Scientist: The target is a DUF3293 domain-containing protein from Corallococcus, possibly just one domain of it.

Target sequence: MRDARRTTLHAAFKATGYVVRPHPLVGGRKHVLRVDALHPDLDAALAAHGFTTWAFLTAWNPRAHSRPLRTNARLQRRLLTLLEAQGHPSVSAVGVAEDRRWFEESLFVPGLSRDEALRMGHLFDQEAVLWGAVGGAAELVMCREPARS

Starting minibinder: SISALELFEGDNPKEDTAALAFFKYRQAVEDGDSEDAEEFLEELQSELAAMEENDPGSAAFVEYLRKQIAEV

Colleague: Every structure and effect here is computed rather than measured, with each effect resting on how a structure prediction model scores the interface.

Scientist: What happens when the binder's Asp31 goes to Glu?

Colleague: The mutation is predicted to be harmless, with no clear gain. Asp31, in the second helix, only grazes the target's Pro68. The longer Glu rests against it and hydrogen bonds to the backbone of target Leu69, but added contacts alone don't make a better design. The starting design remains the current lead.

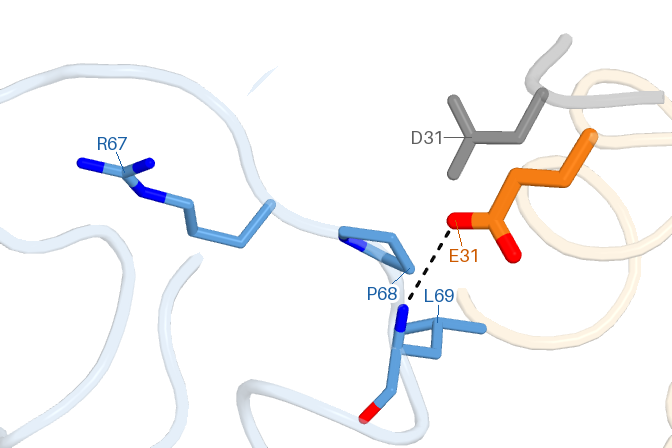
Asp31 to Glu near Pro68 and Leu69, with the old side chain gray, the new one orange and target residues blue. The close-ups each come from a single predicted structure, whose polar contacts are dashed; the description keeps to bonds found in a majority of the models.

Scientist: And Lys24 to Asn, in the same helix?

Colleague: That is predicted to destabilize the complex severely. Lys24 lies against the target's Phe103 and Glu105, forming a salt bridge with the latter. Asn is shorter and neutral, so it probably loses both reach and charge pairing, though the model offers no reliable pose to check.

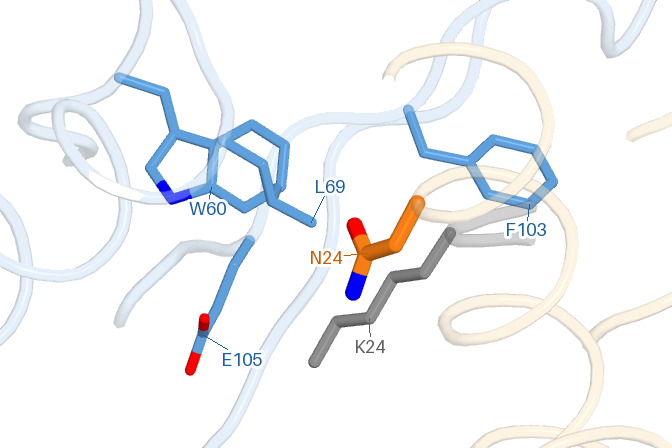
Lys24 to Asn, with target Trp60, Leu69, Phe103 and Glu105.

Scientist: How about Asp16 to Asn?

Colleague: This design is less likely to bind, by the model. Asp16, early in the second helix, forms a salt bridge with the target's Lys30. The variant's pose is uncertain, but Asn keeps nearly the same shape, which suggests that the negative charge matters.

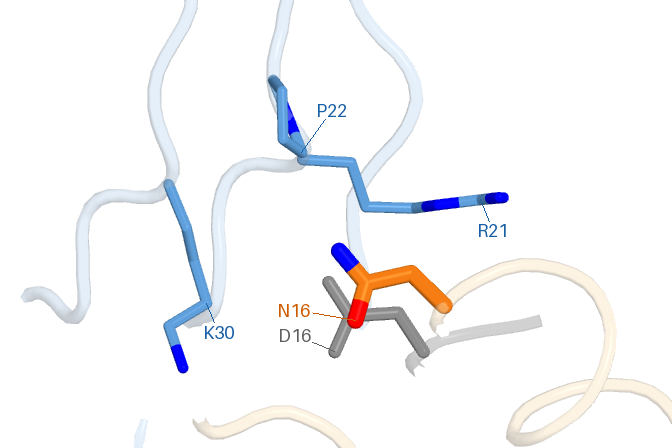
Asp16 to Asn, with target Arg21, Pro22 and Lys30.

Scientist: What about Gln27 to Lys together with Asp31 to Tyr?

Colleague: The pair is inferior by the score. Gln27 sits against the target's Leu69 and Phe103, where a charge may be unwelcome, and Tyr adds bulk near target Pro68. The binder isn't placed with confidence, and this design can't separate the two effects.

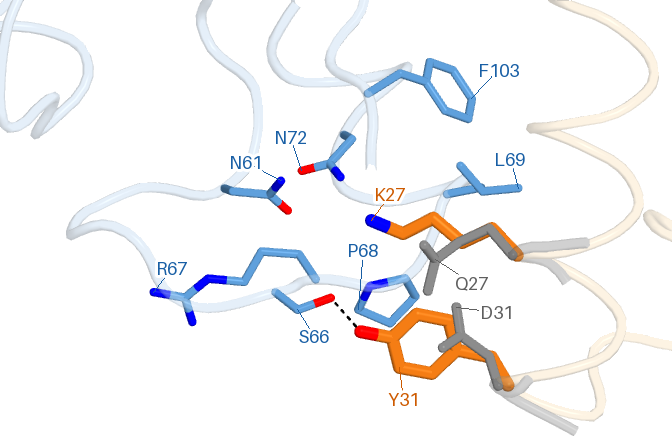
Gln27 to Lys and Asp31 to Tyr, with target Pro68, Leu69 and Phe103.

Scientist: Glu9 to Ser, in the loop after the first helix?

Colleague: It is predicted to be harmful. Glu9 only brushes the target's Lys30, and the variant has no dependable pose, so contacts explain little. Losing a negative charge near that lysine is one possible cause.

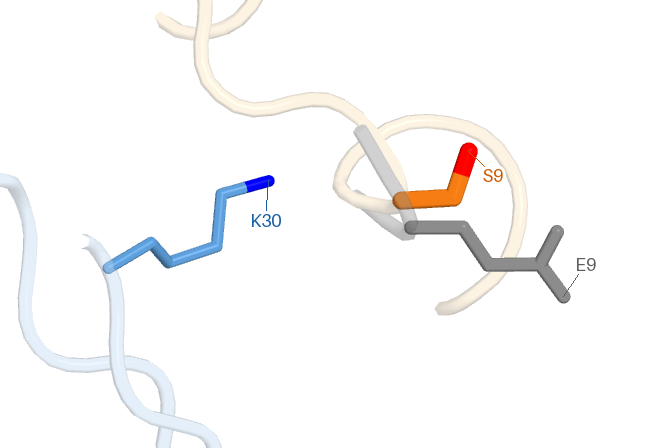
Glu9 to Ser, with target Lys30.

Scientist: How does Leu20 to Ile with Ala50 to Asp fare?

Colleague: It is predicted to stabilize the complex greatly, and becomes the current lead. Leu20, in the second helix, lies against the target's Phe103 and Glu105. Ile keeps Phe103 but trades Glu105 for Arg21 and Val94, so its branching near the backbone may suit that patch better. Position 50, in the third helix, makes no lasting target contact before or after. Ile20 is the easier explanation, but neither mutation appears alone, and both carry forward.

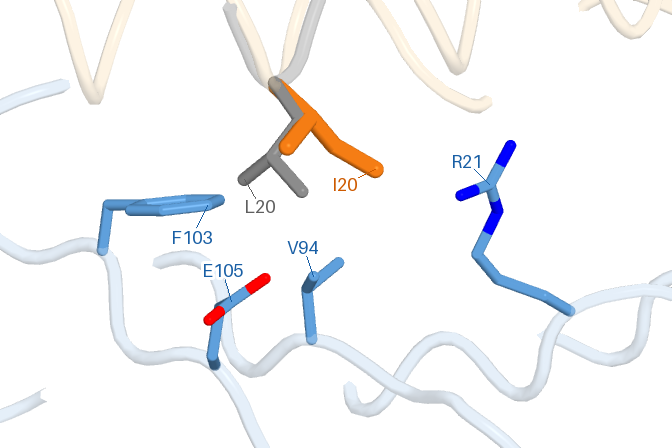
Leu20 to Ile, with target Arg21, Val94, Phe103 and Glu105.

Scientist: On that design, what does Asp31 to Tyr do by itself?

Colleague: The model makes it less likely to bind. In the current lead, Asp31 touches the target's Pro68 and hydrogen bonds to the Leu69 backbone. Tyr gives up that bond for backbone bonds to target Ser66 and Arg67, and rests against both and Pro68. The extra contacts don't explain the decline. Since Glu is tolerated on the starting design, this site may prefer an acid to a bulky ring.

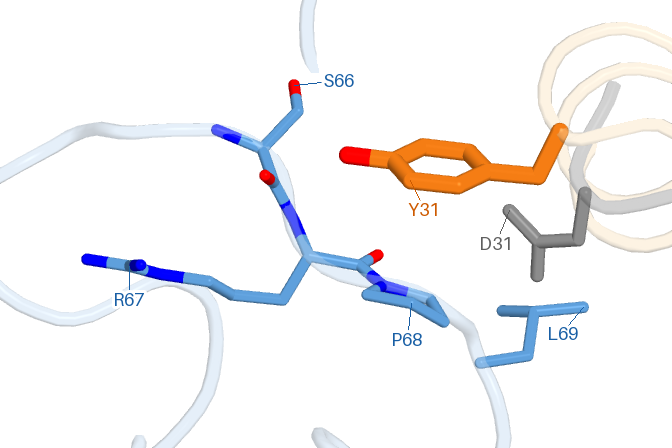
Asp31 to Tyr, with target Ser66, Arg67, Pro68 and Leu69.

Scientist: What if Lys24 goes to Ile?

Colleague: That is far inferior by the score. In the current lead, Lys24 contacts the target's Leu69 and keeps its salt bridge to Glu105. No trustworthy pose emerges for Ile, which is hydrophobic like the lysine's stem but has nothing to offer the glutamate's charge.

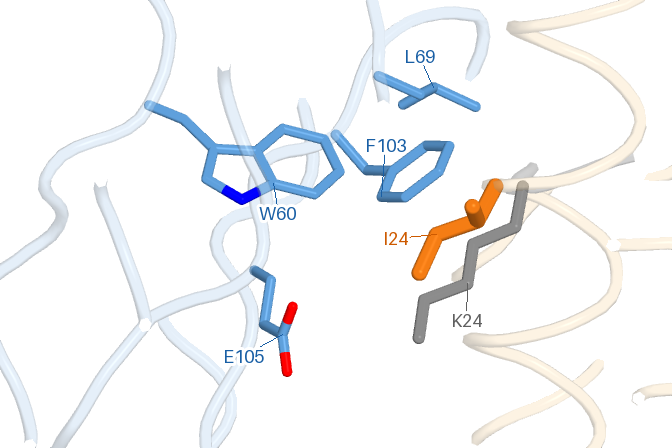
Lys24 to Ile, with target Trp60, Leu69, Phe103 and Glu105.

Scientist: And Lys24 to Phe?

Colleague: It is predicted to be very harmful, again with an unresolved pose. A ring offers more packing surface but no positive charge. Asn, Ile and Phe differ widely yet all fare badly, which points to the lost salt bridge with target Glu105.

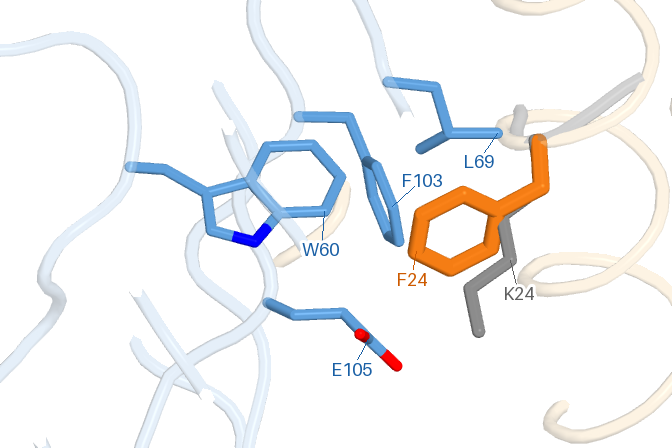
Lys24 to Phe, laid onto the earlier design's pose, with target Trp60, Leu69, Phe103 and Glu105.

Scientist: What about its neighbor, Phe23 to Leu?

Colleague: This one is predicted to be helpful, and Leu23 joins the current lead. Both side chains rest on the target's Phe103, but contacts shift elsewhere. The binder's Leu5 regains target Val96, and its Ser3 and Pro13 gain backbone hydrogen bonds to target Glu98 and Arg21, respectively. Meanwhile, binder Ile20 leaves Phe103 and Asp31 loses its contacts. The smaller side chain may let the binder settle differently.

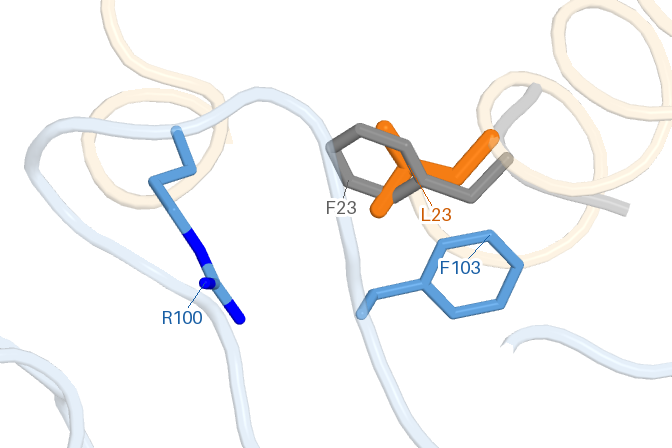
Phe23 to Leu, with target Arg100 and Phe103.

Scientist: What comes of Phe8 to Leu plus Lys24 to Leu?

Colleague: By the model, that design is much less likely to bind. Phe8, in the first helix, covers the target's Val19, Val94 and Val96, and its backbone bonds to target Lys30. Leu might fill that patch less well, but the pose is unreliable, and losing Lys24 could account for the result alone.

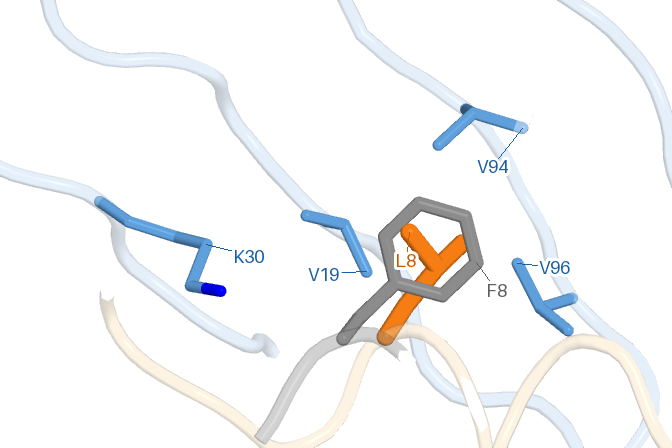
Phe8 to Leu, laid onto the earlier design's pose, with target Val19, Lys30, Val94 and Val96.

Scientist: Near the start of the first helix, Ala4 to Asp?

Colleague: It is superior by the score, so the current lead takes on Asp4. Ala barely reaches the target's Val96, while Asp also skims Ala97, Arg100 and Arg101. No salt bridge appears, but a negative charge near two arginines may help from a distance. Elsewhere, the binder's Lys24 gains contact with target Trp60, and its Ser3 loses the bond to Glu98.

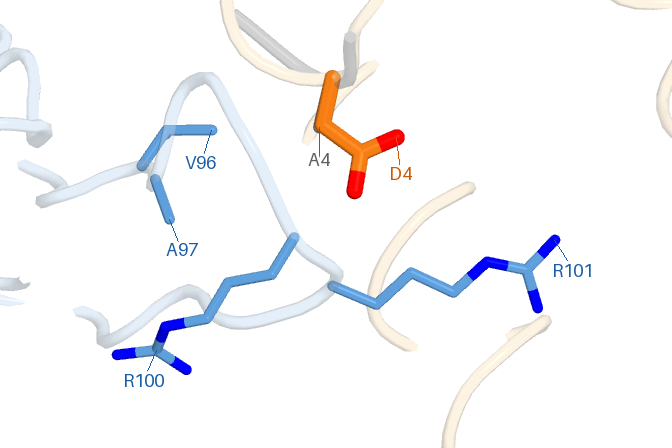
Ala4 to Asp, with target Val96, Ala97, Arg100 and Arg101.

Scientist: And if that Asp4 goes to Ile?

Colleague: The mutation is predicted to destabilize the complex. Ile makes firmer contact with the target's Val96 and Arg101 than Asp does. With Asp ahead of both Ala and Ile, charge seems more valuable here than packing.

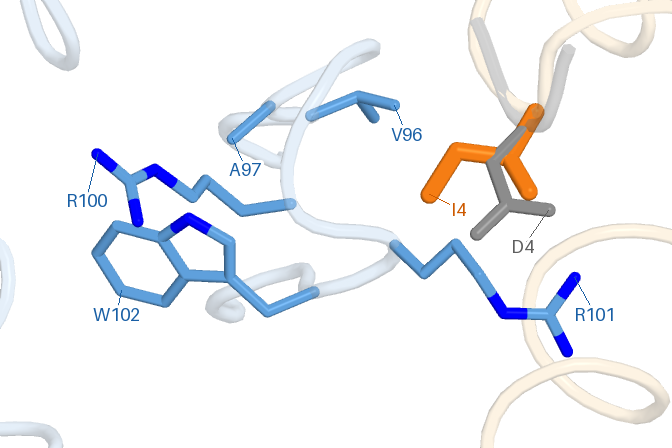
Asp4 to Ile, with target Val96, Ala97, Arg100 and Arg101.

Scientist: How about Glu30 to Tyr with Glu35 to Ser?

Colleague: Together they are predicted to be harmless, and the current lead stays. Glu30, in the second helix, pairs with the target's Arg101, and Glu35, in the third, with its Arg70. Tyr makes no persistent contact, and Ser hardly reaches Arg70. Two salt bridges go at no clear cost, perhaps because such pairs add little when exposed to water.

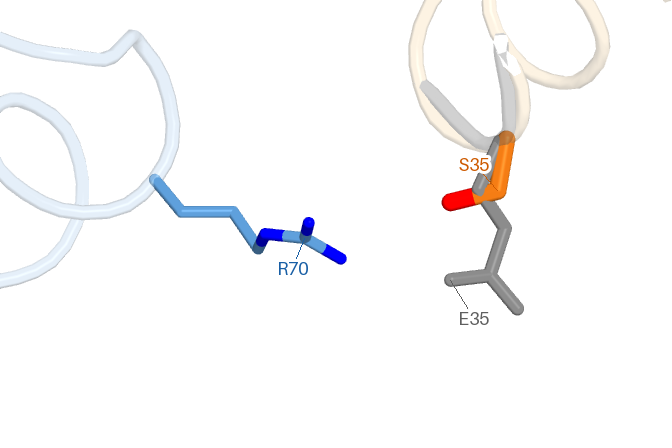
Glu35 to Ser, with target Arg70.

Scientist: What about Phe8 to Gln with Glu9 to Lys?

Colleague: That design is far less likely to bind, by the model, and has no convincing pose. Gln puts a polar group where Phe covers the target's three valines, and Lys brings a like charge near target Lys30. Either or both could be responsible.

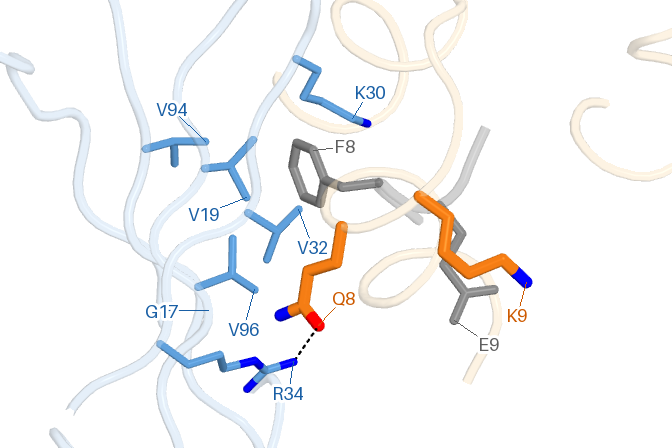
Phe8 to Gln and Glu9 to Lys, with target Val19, Lys30, Val94 and Val96.

Scientist: And Leu23 to Ile with Arg26 to Tyr?

Colleague: The combination is predicted to be strongly harmful. Leu23 rests on the target's Phe103, and Arg26 lies against target Arg101 despite their like charges. Removing that repulsion doesn't ensure a gain, as Ile's branching or Tyr's bulk may spoil the fit. Without a credible pose or single mutations, the cause stays open.

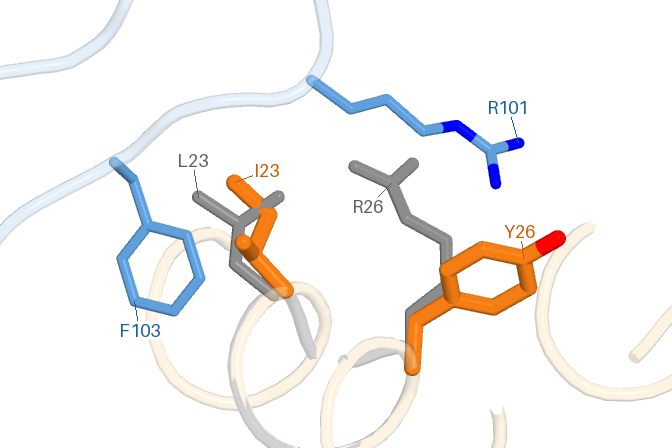
Leu23 to Ile and Arg26 to Tyr, laid onto the earlier design's pose, with target Arg101 and Phe103.

Scientist: Which design is best overall?

Colleague: The one carrying Ala4 to Asp, Leu20 to Ile, Phe23 to Leu and Ala50 to Asp. It is far superior to the start by the score, and its interface is predicted with confidence.

Final sequence: SISDLELFEGDNPKEDTAAIAFLKYRQAVEDGDSEDAEEFLEELQSELADMEENDPGSAAFVEYLRKQIAEV

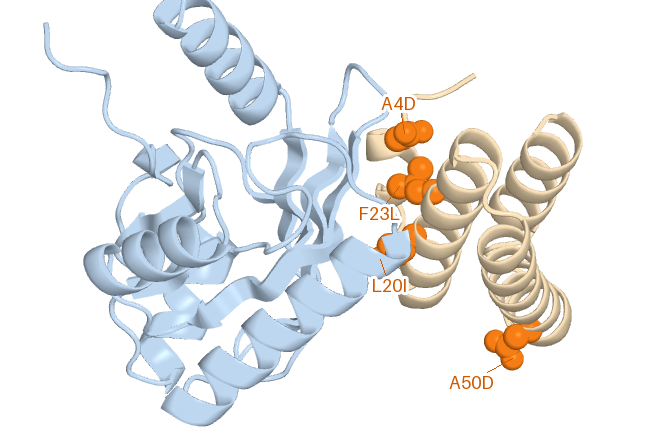
The whole final complex, with the target pale blue, the binder pale orange and side chains that differ from the start as orange spheres.

Scientist: So what does this target want from a binder?

Colleague: The predictions favor hydrophobic side chains over its strands: Leu5 and Phe8 on the valine patch, Ile20 against Arg21 and Val94, and Leu rather than Phe at 23 against Phe103. Support for Phe8 and Ile20 comes from contacts and paired mutations only. The binder's Gln27 and Phe40 cover target Leu69, and its Asp36 pairs with Arg70, though none is changed alone.

The clearest preference is for binder Lys24 opposite target Glu105. The model also favors acids at binder positions 9 and 16, near target Lys30, and at 4, near Arg100 and Arg101, while the salt bridges from binder Glu30 and Glu35 look dispensable. The predictions argue against neutral replacements at 9, 16 or 24, and against Ile at 4 or Tyr at 31, even though those two add contacts.